# Minibinder variants against the S1 motif domain of bS1

The target was the S1 motif domain of small ribosomal subunit protein bS1 from Streptococcus pneumoniae.

Target sequence: EEVVTVKGTRAVKGGLSVEFEGVRGFIPASMLDTRFVRNAERFVGQEFDTKIKEVNAKENRFILSRR

Starting binder: PSDREVFIRIANVFFEMDDTAEIIERAPGGARRPIEQIARDLGRLFRDAEAIGASRETSQLLDDAKDDYLELLRIWRRQLRAGKAAQ

Predicted starting complex, target first:
Amino acid sequence: EEVVTVKGTRAVKGGLSVEFEGVRGFIPASMLDTRFVRNAERFVGQEFDTKIKEVNAKENRFILSRR
Amino acid sequence: PSDREVFIRIANVFFEMDDTAEIIERAPGGARRPIEQIARDLGRLFRDAEAIGASRETSQLLDDAKDDYLELLRIWRRQLRAGKAAQ
Repeated sequence: EEVVTVKGTRAVKGGLSVEFEGVRGFIPASMLDTRFVRNAERFVGQEFDTKIKEVNAKENRFILSRR
Repeated sequence: PSDREVFIRIANVFFEMDDTAEIIERAPGGARRPIEQIARDLGRLFRDAEAIGASRETSQLLDDAKDDYLELLRIWRRQLRAGKAAQ
């Protein structure tokens, strides 16, 4: 399973928008941590490792998991 | 559709809302069409999720998307009022 380092860009209730190498990604709130993570805002501006869960290369969209 | 398909479709709505939020910031009068499209997409997703008996995780993501959409609407209407007041 591939791991990539991303940077958090915008927090919403449903999760966290991120970017890596000019590509947009999204981390659903349930996948930000294995425990209680209801404050995605703390990841905005931060870099951290994630796993790629789904790739839509045609639309340049990635769904990622920090768990 | 499978639970995973519905989950991915919901996640794609978050990308659409992110794009729409930028339009609202830049030129809020232009956001009506994408806002209406998101509402239609969410309506279909709620029906699909119910029909398949969506998992707890998928249902939670859909509820979160609805809440984020409602917040997006609040922001959009505020920006429209701010633009009107500046005339």

All structures and effects on binding were predicted by computation, not measured.

## Helix 1 beside target V12, G14 and F26

F14M in the starting binder, the first baseline, was predicted to be unfavorable for binding. The phenylalanine had rested against target V12, G14 and F26. The methionine mutant could not be placed reliably on the target, so its contacts offered no explanation, and F14 stayed.

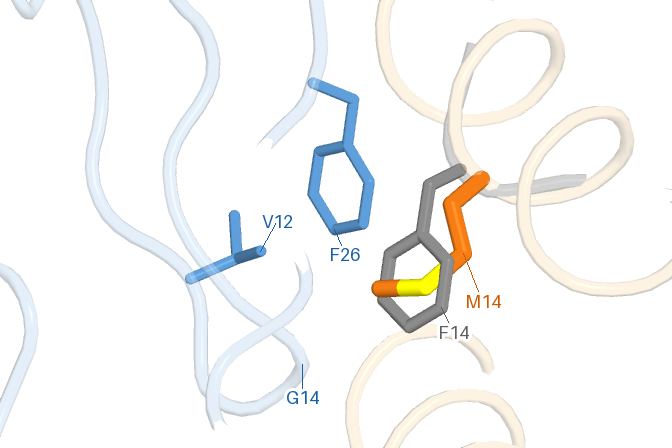
F14M beside target V12, G14 and F26, with the old side chain in gray, the new one in orange and target residues in blue. Throughout, dashed lines are the polar contacts of just the one model drawn; the text counts only contacts that most of the models share.

Through F14Y, the binder's predicted affinity rose. Tyrosine kept the ring contacts with target V12, G14 and F26 and added a hydrogen bond to the G14 backbone, probably the source of the gain. Binder F15 also picked up a backbone hydrogen bond with target R24. This mutant became the baseline.

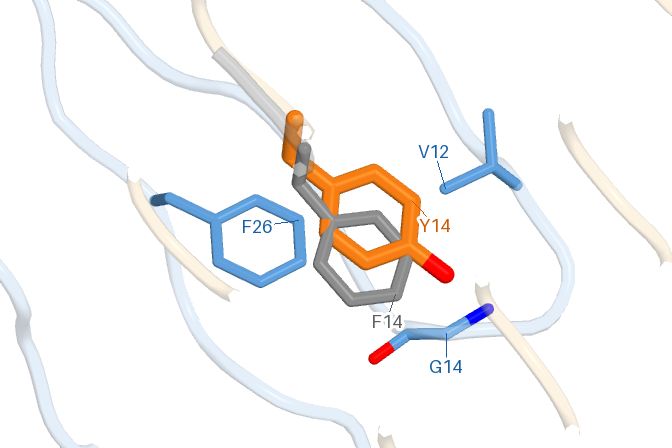
F14Y with target V12, G14 and F26.

## Helices 1 and 3 across the target's strands

With A21L and L61F together, the modelled association seemed to improve. Binder A21 had only grazed target R10, whereas leucine lay against it. On helix 3, F61 kept the leucine's contact with target G14 and reached F26 and P28 as well. Either larger side chain could have helped by burying more surface, and both were carried forward.

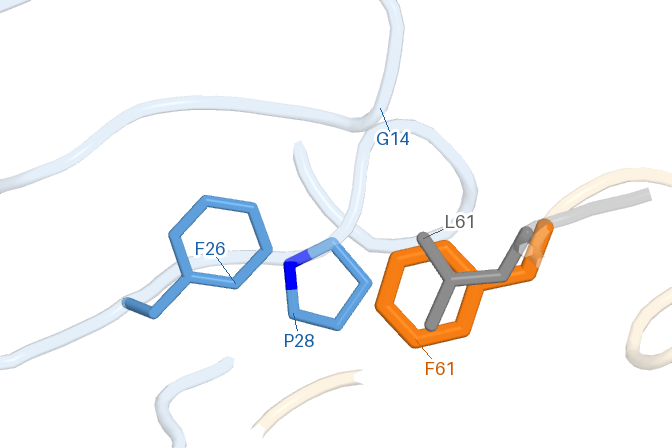
L61F with target G14, F26 and P28.

As a result of A11F, predicted affinity was lost. Alanine had touched only target I63, and the ring extended to F26 and P28, but binder Y14 and F61 both lost contact with target G14. The bulky ring may have displaced its neighbors, and it was not kept.

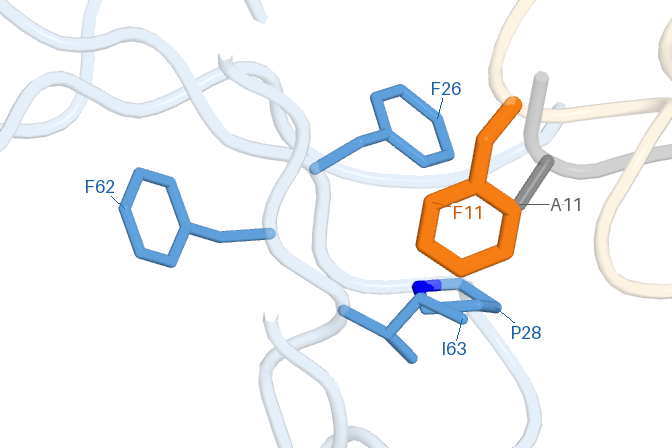
A11F among target F26, P28, F62 and I63.

Against the baseline, A11V was computed to be equivalent. Valine touched target F26 as well as I63, and binder E22 gained a salt bridge with target R24, while binder I8 left target E54. The site appeared to accept a modestly larger side chain without benefit, so A11 stayed.

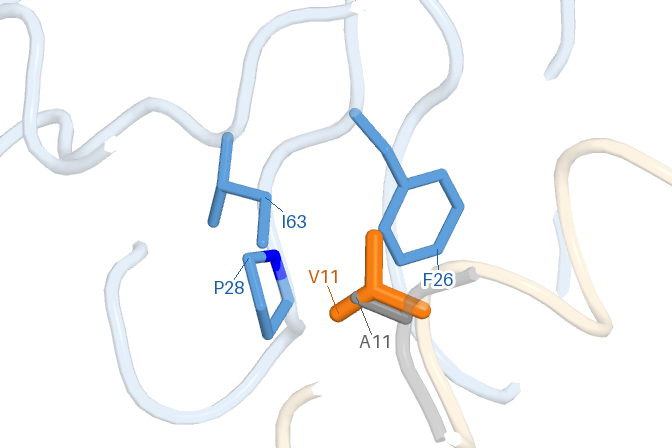
A11V with target F26, P28 and I63.

Y14E with D67E was predicted to be unfavorable. Glutamate at binder position 14 still touched target F26 but gave up V12 and G14, including the hydrogen bond. Binder E67 remained against target K13 without the aspartate's salt bridge. Either loss could have mattered, and neither replacement was kept.

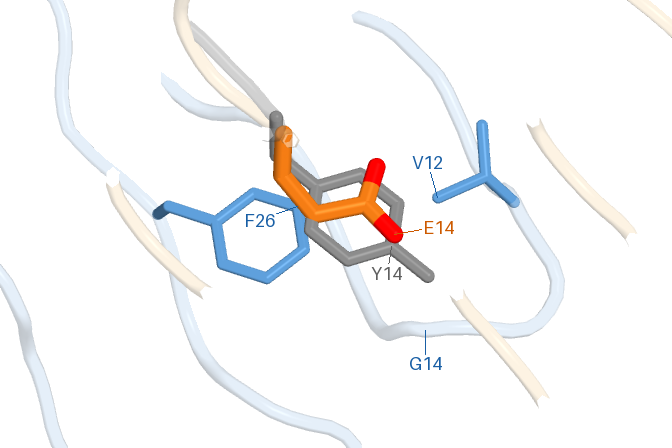
Y14E with target V12, G14 and F26.

When the binder was modified through E57S and F61Y, its predicted affinity fell. The short serine lost the glutamate's contact and hydrogen bond with target S30. Binder Y61 held target F26 and P28 but left G14, as did binder D64, which gained a salt bridge with target K13. The two effects could not be separated, and the baseline stood.

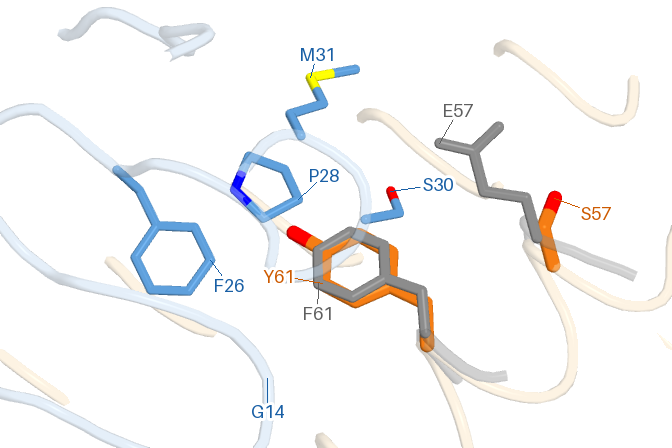
F61Y and E57S with target G14, F26, P28, S30 and M31.

With A11I and D19K, the modelled association seemed to hold. Isoleucine reached beyond target I63 to F26 and P28, while binder I8 lost target E54. Lysine lay against target R24 without the aspartate's salt bridge, but binder E22 formed one with that arginine, perhaps offsetting the charge reversal. Neither replacement was adopted.

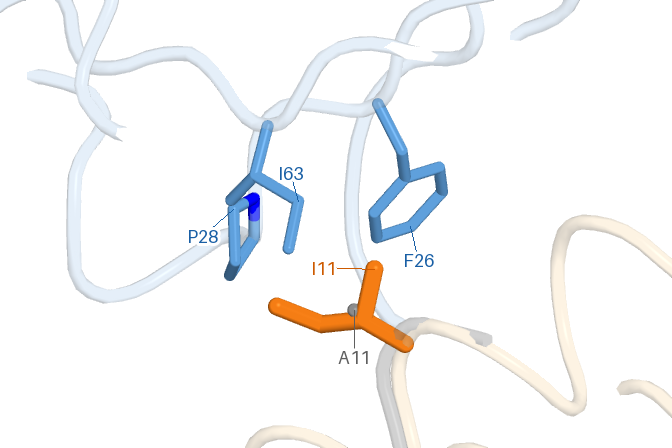
A11I with target F26, P28 and I63.

As a result of Y14V, much of the predicted affinity was lost. Valine retained only target F26, dropping V12, G14 and the backbone hydrogen bond, and binder D18 lost its salt bridge with target R10. Hydrophobic character alone seemed a poor substitute for the reach of an aromatic ring, and Y14 stayed.

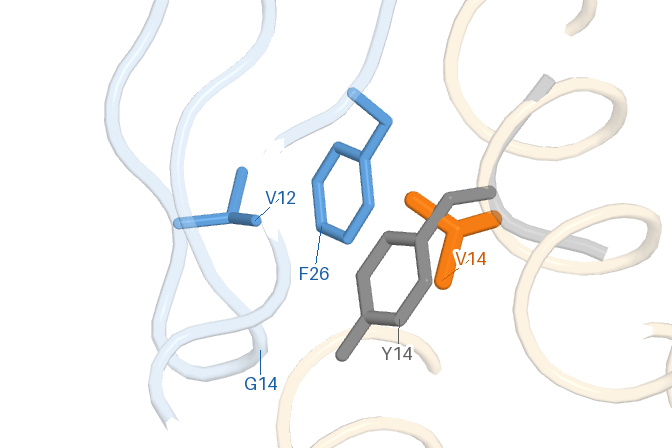
Y14V with target V12, G14 and F26.

## The target's arginines and the patch around F26 and P28

Compared with the baseline, the mutant carrying I8V and D18H was computed to be equivalent. Valine preserved the contacts with target E54 and I63. Histidine only brushed target S17, giving up the aspartate's hydrogen bond there and its salt bridge with target R10, while binder R4 regained a hydrogen bond to the target K53 backbone. The D18 interactions looked dispensable, though the baseline was unchanged.

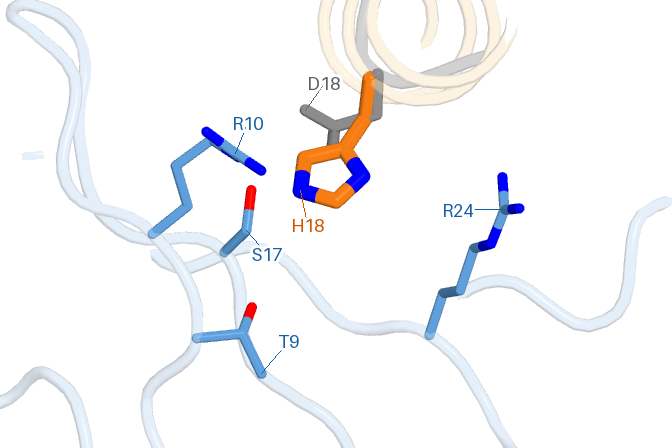
D18H with target T9, R10, S17 and R24.

D18Q with F61L had no appreciable predicted effect. Glutamine lost the same polar interactions and only skimmed target S17 and R24. Leucine kept target G14 but not F26 or P28, while binder A11 came into contact with F26. This suggested that the ring at binder position 61 was not essential, although the pairing left room for compensation. Neither replacement was kept.

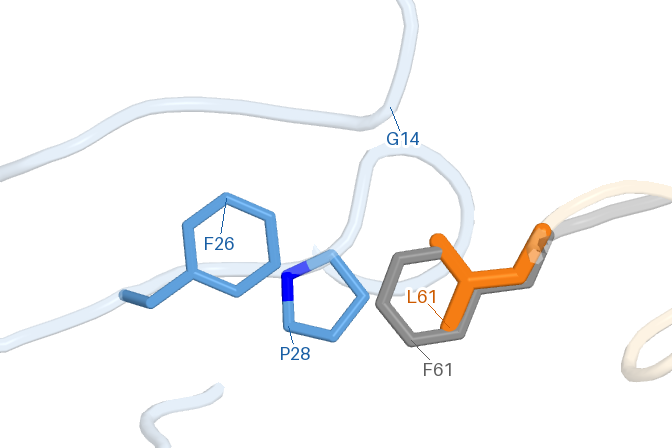
F61L with target G14, F26 and P28.

After the replacement Q60E, predicted affinity held steady. Neither glutamine nor glutamate made lasting contact with the target from this helix 3 position, which probably explained the indifference to charge. Q60 stayed.

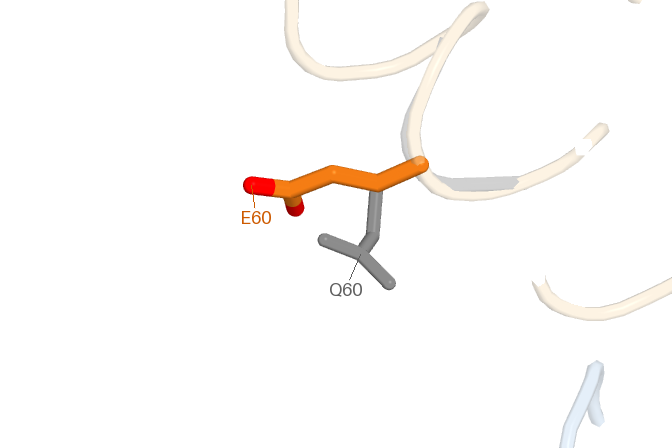
Q60E, with no target residue near enough to be drawn.

With D19E, the modelled association again seemed to hold. The longer acid kept the salt bridge with target R24 and added one with target R61, and binder E22 also paired with R24. The added pairs brought no evident benefit, possibly because water competes well for surface charges, and D19 stayed.

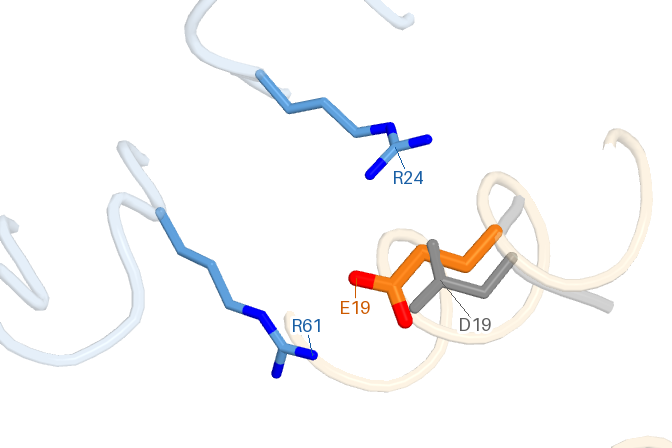
D19E with target R24 and R61.

As a result of I8K and F61K, predicted affinity dropped sharply. Binder K8 abandoned target E54 and I63, and K61 left target G14, F26 and P28, scarcely reaching S30. Binder R4 lost its salt bridge with target E54, and binder E57 let go of S30, although binder E22 paired with target R24. Charges were probably costly where nonpolar side chains had covered the target, and the mutant was set aside.

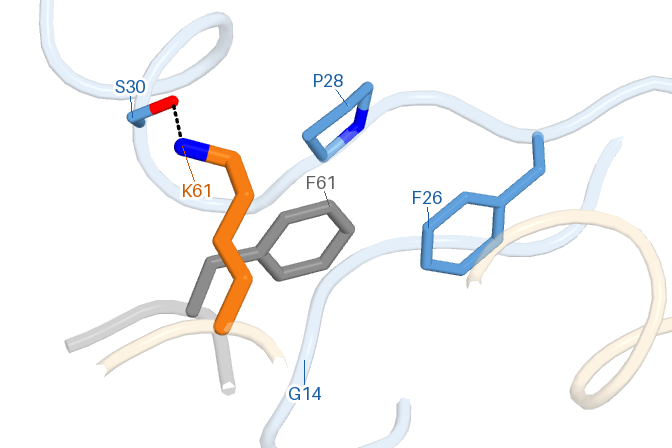
F61K with target G14, F26, P28 and S30.

## The target's K13–G14 loop and R61 strand

Against the baseline, D68Q was computed to be worse. Aspartate had touched target V12 and K13 and hydrogen bonded to the backbones of K13 and G14. Glutamine kept only the V12 contact and the K13 bond. Binder Y14 moved its hydrogen bond from target G14 to K13, while binder F61 left G14 and binder D64 left K13. The shorter acid seemed to fit this loop better, and it stayed.

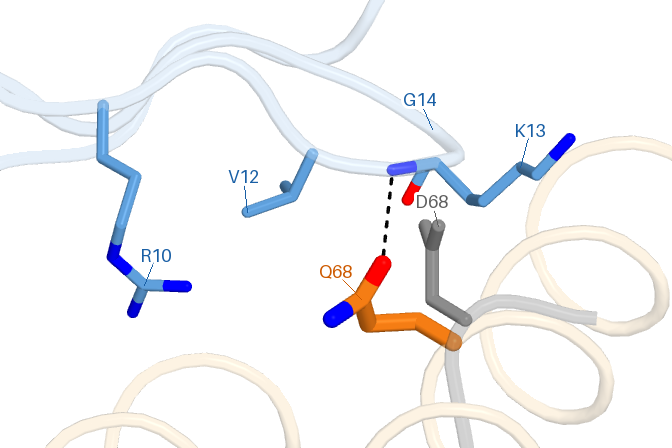
D68Q with target R10, V12, K13 and G14.

E16D with D18T was predicted to be favorable. Binder E16 had made no lasting contact, whereas aspartate formed a salt bridge with target R61, and binder N12 gained a backbone hydrogen bond with the same arginine. Threonine gave up the bonds to target R10 and S17 and only grazed S17 and R24. Closer engagement of R61 was a plausible cause, but neither replacement was tested alone. Both entered the baseline.

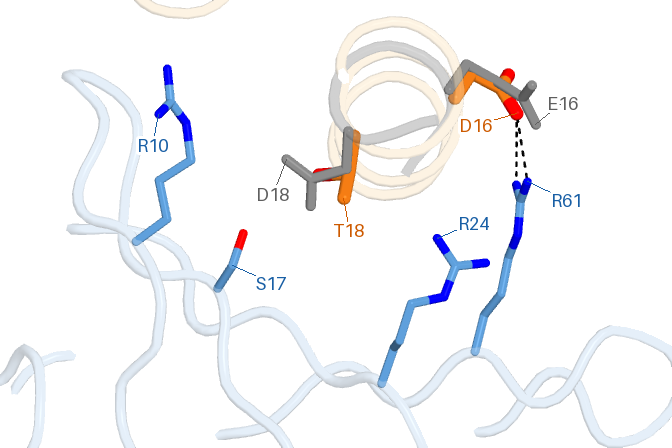
D18T and E16D with target R10, S17, R24 and R61.

Through N12L and D68T, the binder's predicted affinity fell steeply. Leucine lay against target R61 without the backbone hydrogen bond seen with N12. Threonine kept the bond to the target K13 backbone but lost the one to G14 and the packing against V12 and K13. As with D68Q, binder Y14 switched its hydrogen bond to K13 and binder F61 left G14. That echo implicated the loop without clearing N12L, and neither replacement was kept.

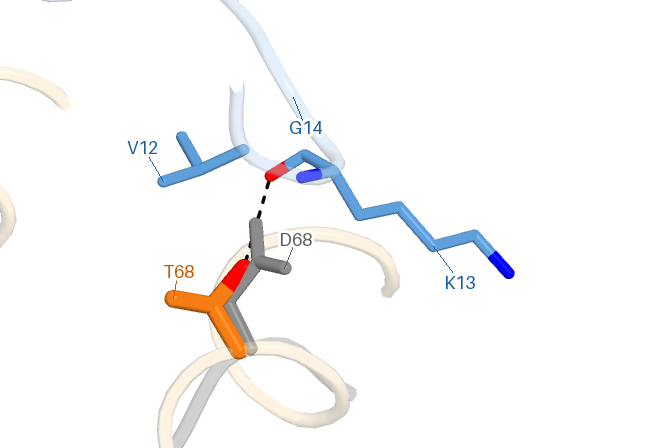
D68T with target V12, K13 and G14.

With F61Y and D67P, the modelled association seemed to deteriorate greatly. Tyrosine touched target G14 and P28 but not F26. Proline lost the salt bridge and nearly all contact with target K13, and binder D64 left target G14. Proline may also have distorted helix 3, although F61Y could have shared the blame. The baseline stood.

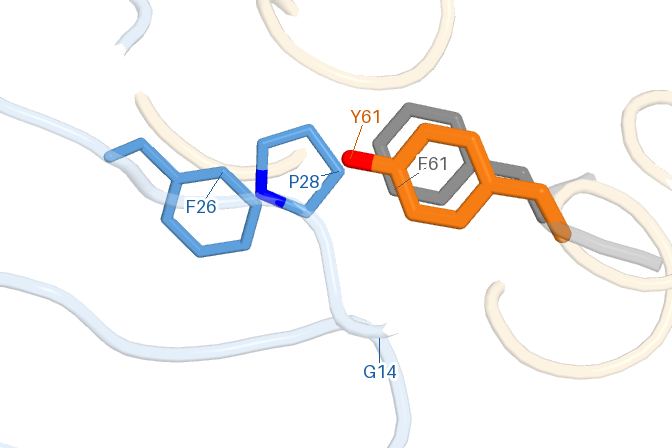
F61Y with target G14, F26 and P28.

## The whole interface

The best design carried F14Y, E16D, D18T, A21L and L61F. It was predicted to bind far better than the starting binder, and its interface was modelled with confidence.

Final binder: PSDREVFIRIANVYFDMTDTLEIIERAPGGARRPIEQIARDLGRLFRDAEAIGASRETSQFLDDAKDDYLELLRIWRRQLRAGKAAQ

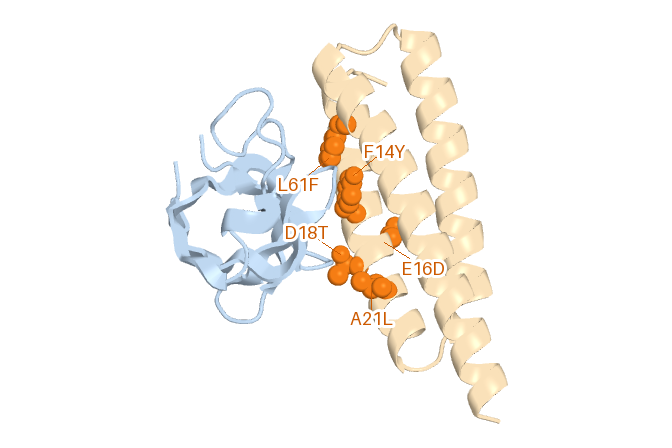
The final complex, with the target in pale blue, the binder in pale orange and the side chains that differ from the start as orange spheres.

On helix 1, the predictions favored tyrosine at position 14, whose ring covered target V12, G14 and F26 while the residue bonded to the loop backbone. Nonpolar binder residues lined the neighboring surface: F7 on target P28 and M31, I8 on E54 and I63, F15 on R24 through F26 and R61, and L21 on R10. Binder position 11 needed no more than alanine and tolerated valine or isoleucine.

On helix 3, they favored aspartate at position 68 to bond with the target K13 and G14 backbone, and a nonpolar residue at position 61, either phenylalanine or apparently leucine. Around this core, the best design placed its acids D16, D19, D64 and D67 against the target's basic residues, E57 against target S30, and R4 against target E54. Extra salt bridges did not reliably improve predicted binding, and binder positions 18, 19 and 60 were permissive.

The predictions argued against methionine or valine at binder position 14, phenylalanine at 11 and glutamine at 68. On the less certain evidence of paired replacements, they also argued against charges at 8, 14 and 61, tyrosine at 61, threonine at 68 and proline within helix 3.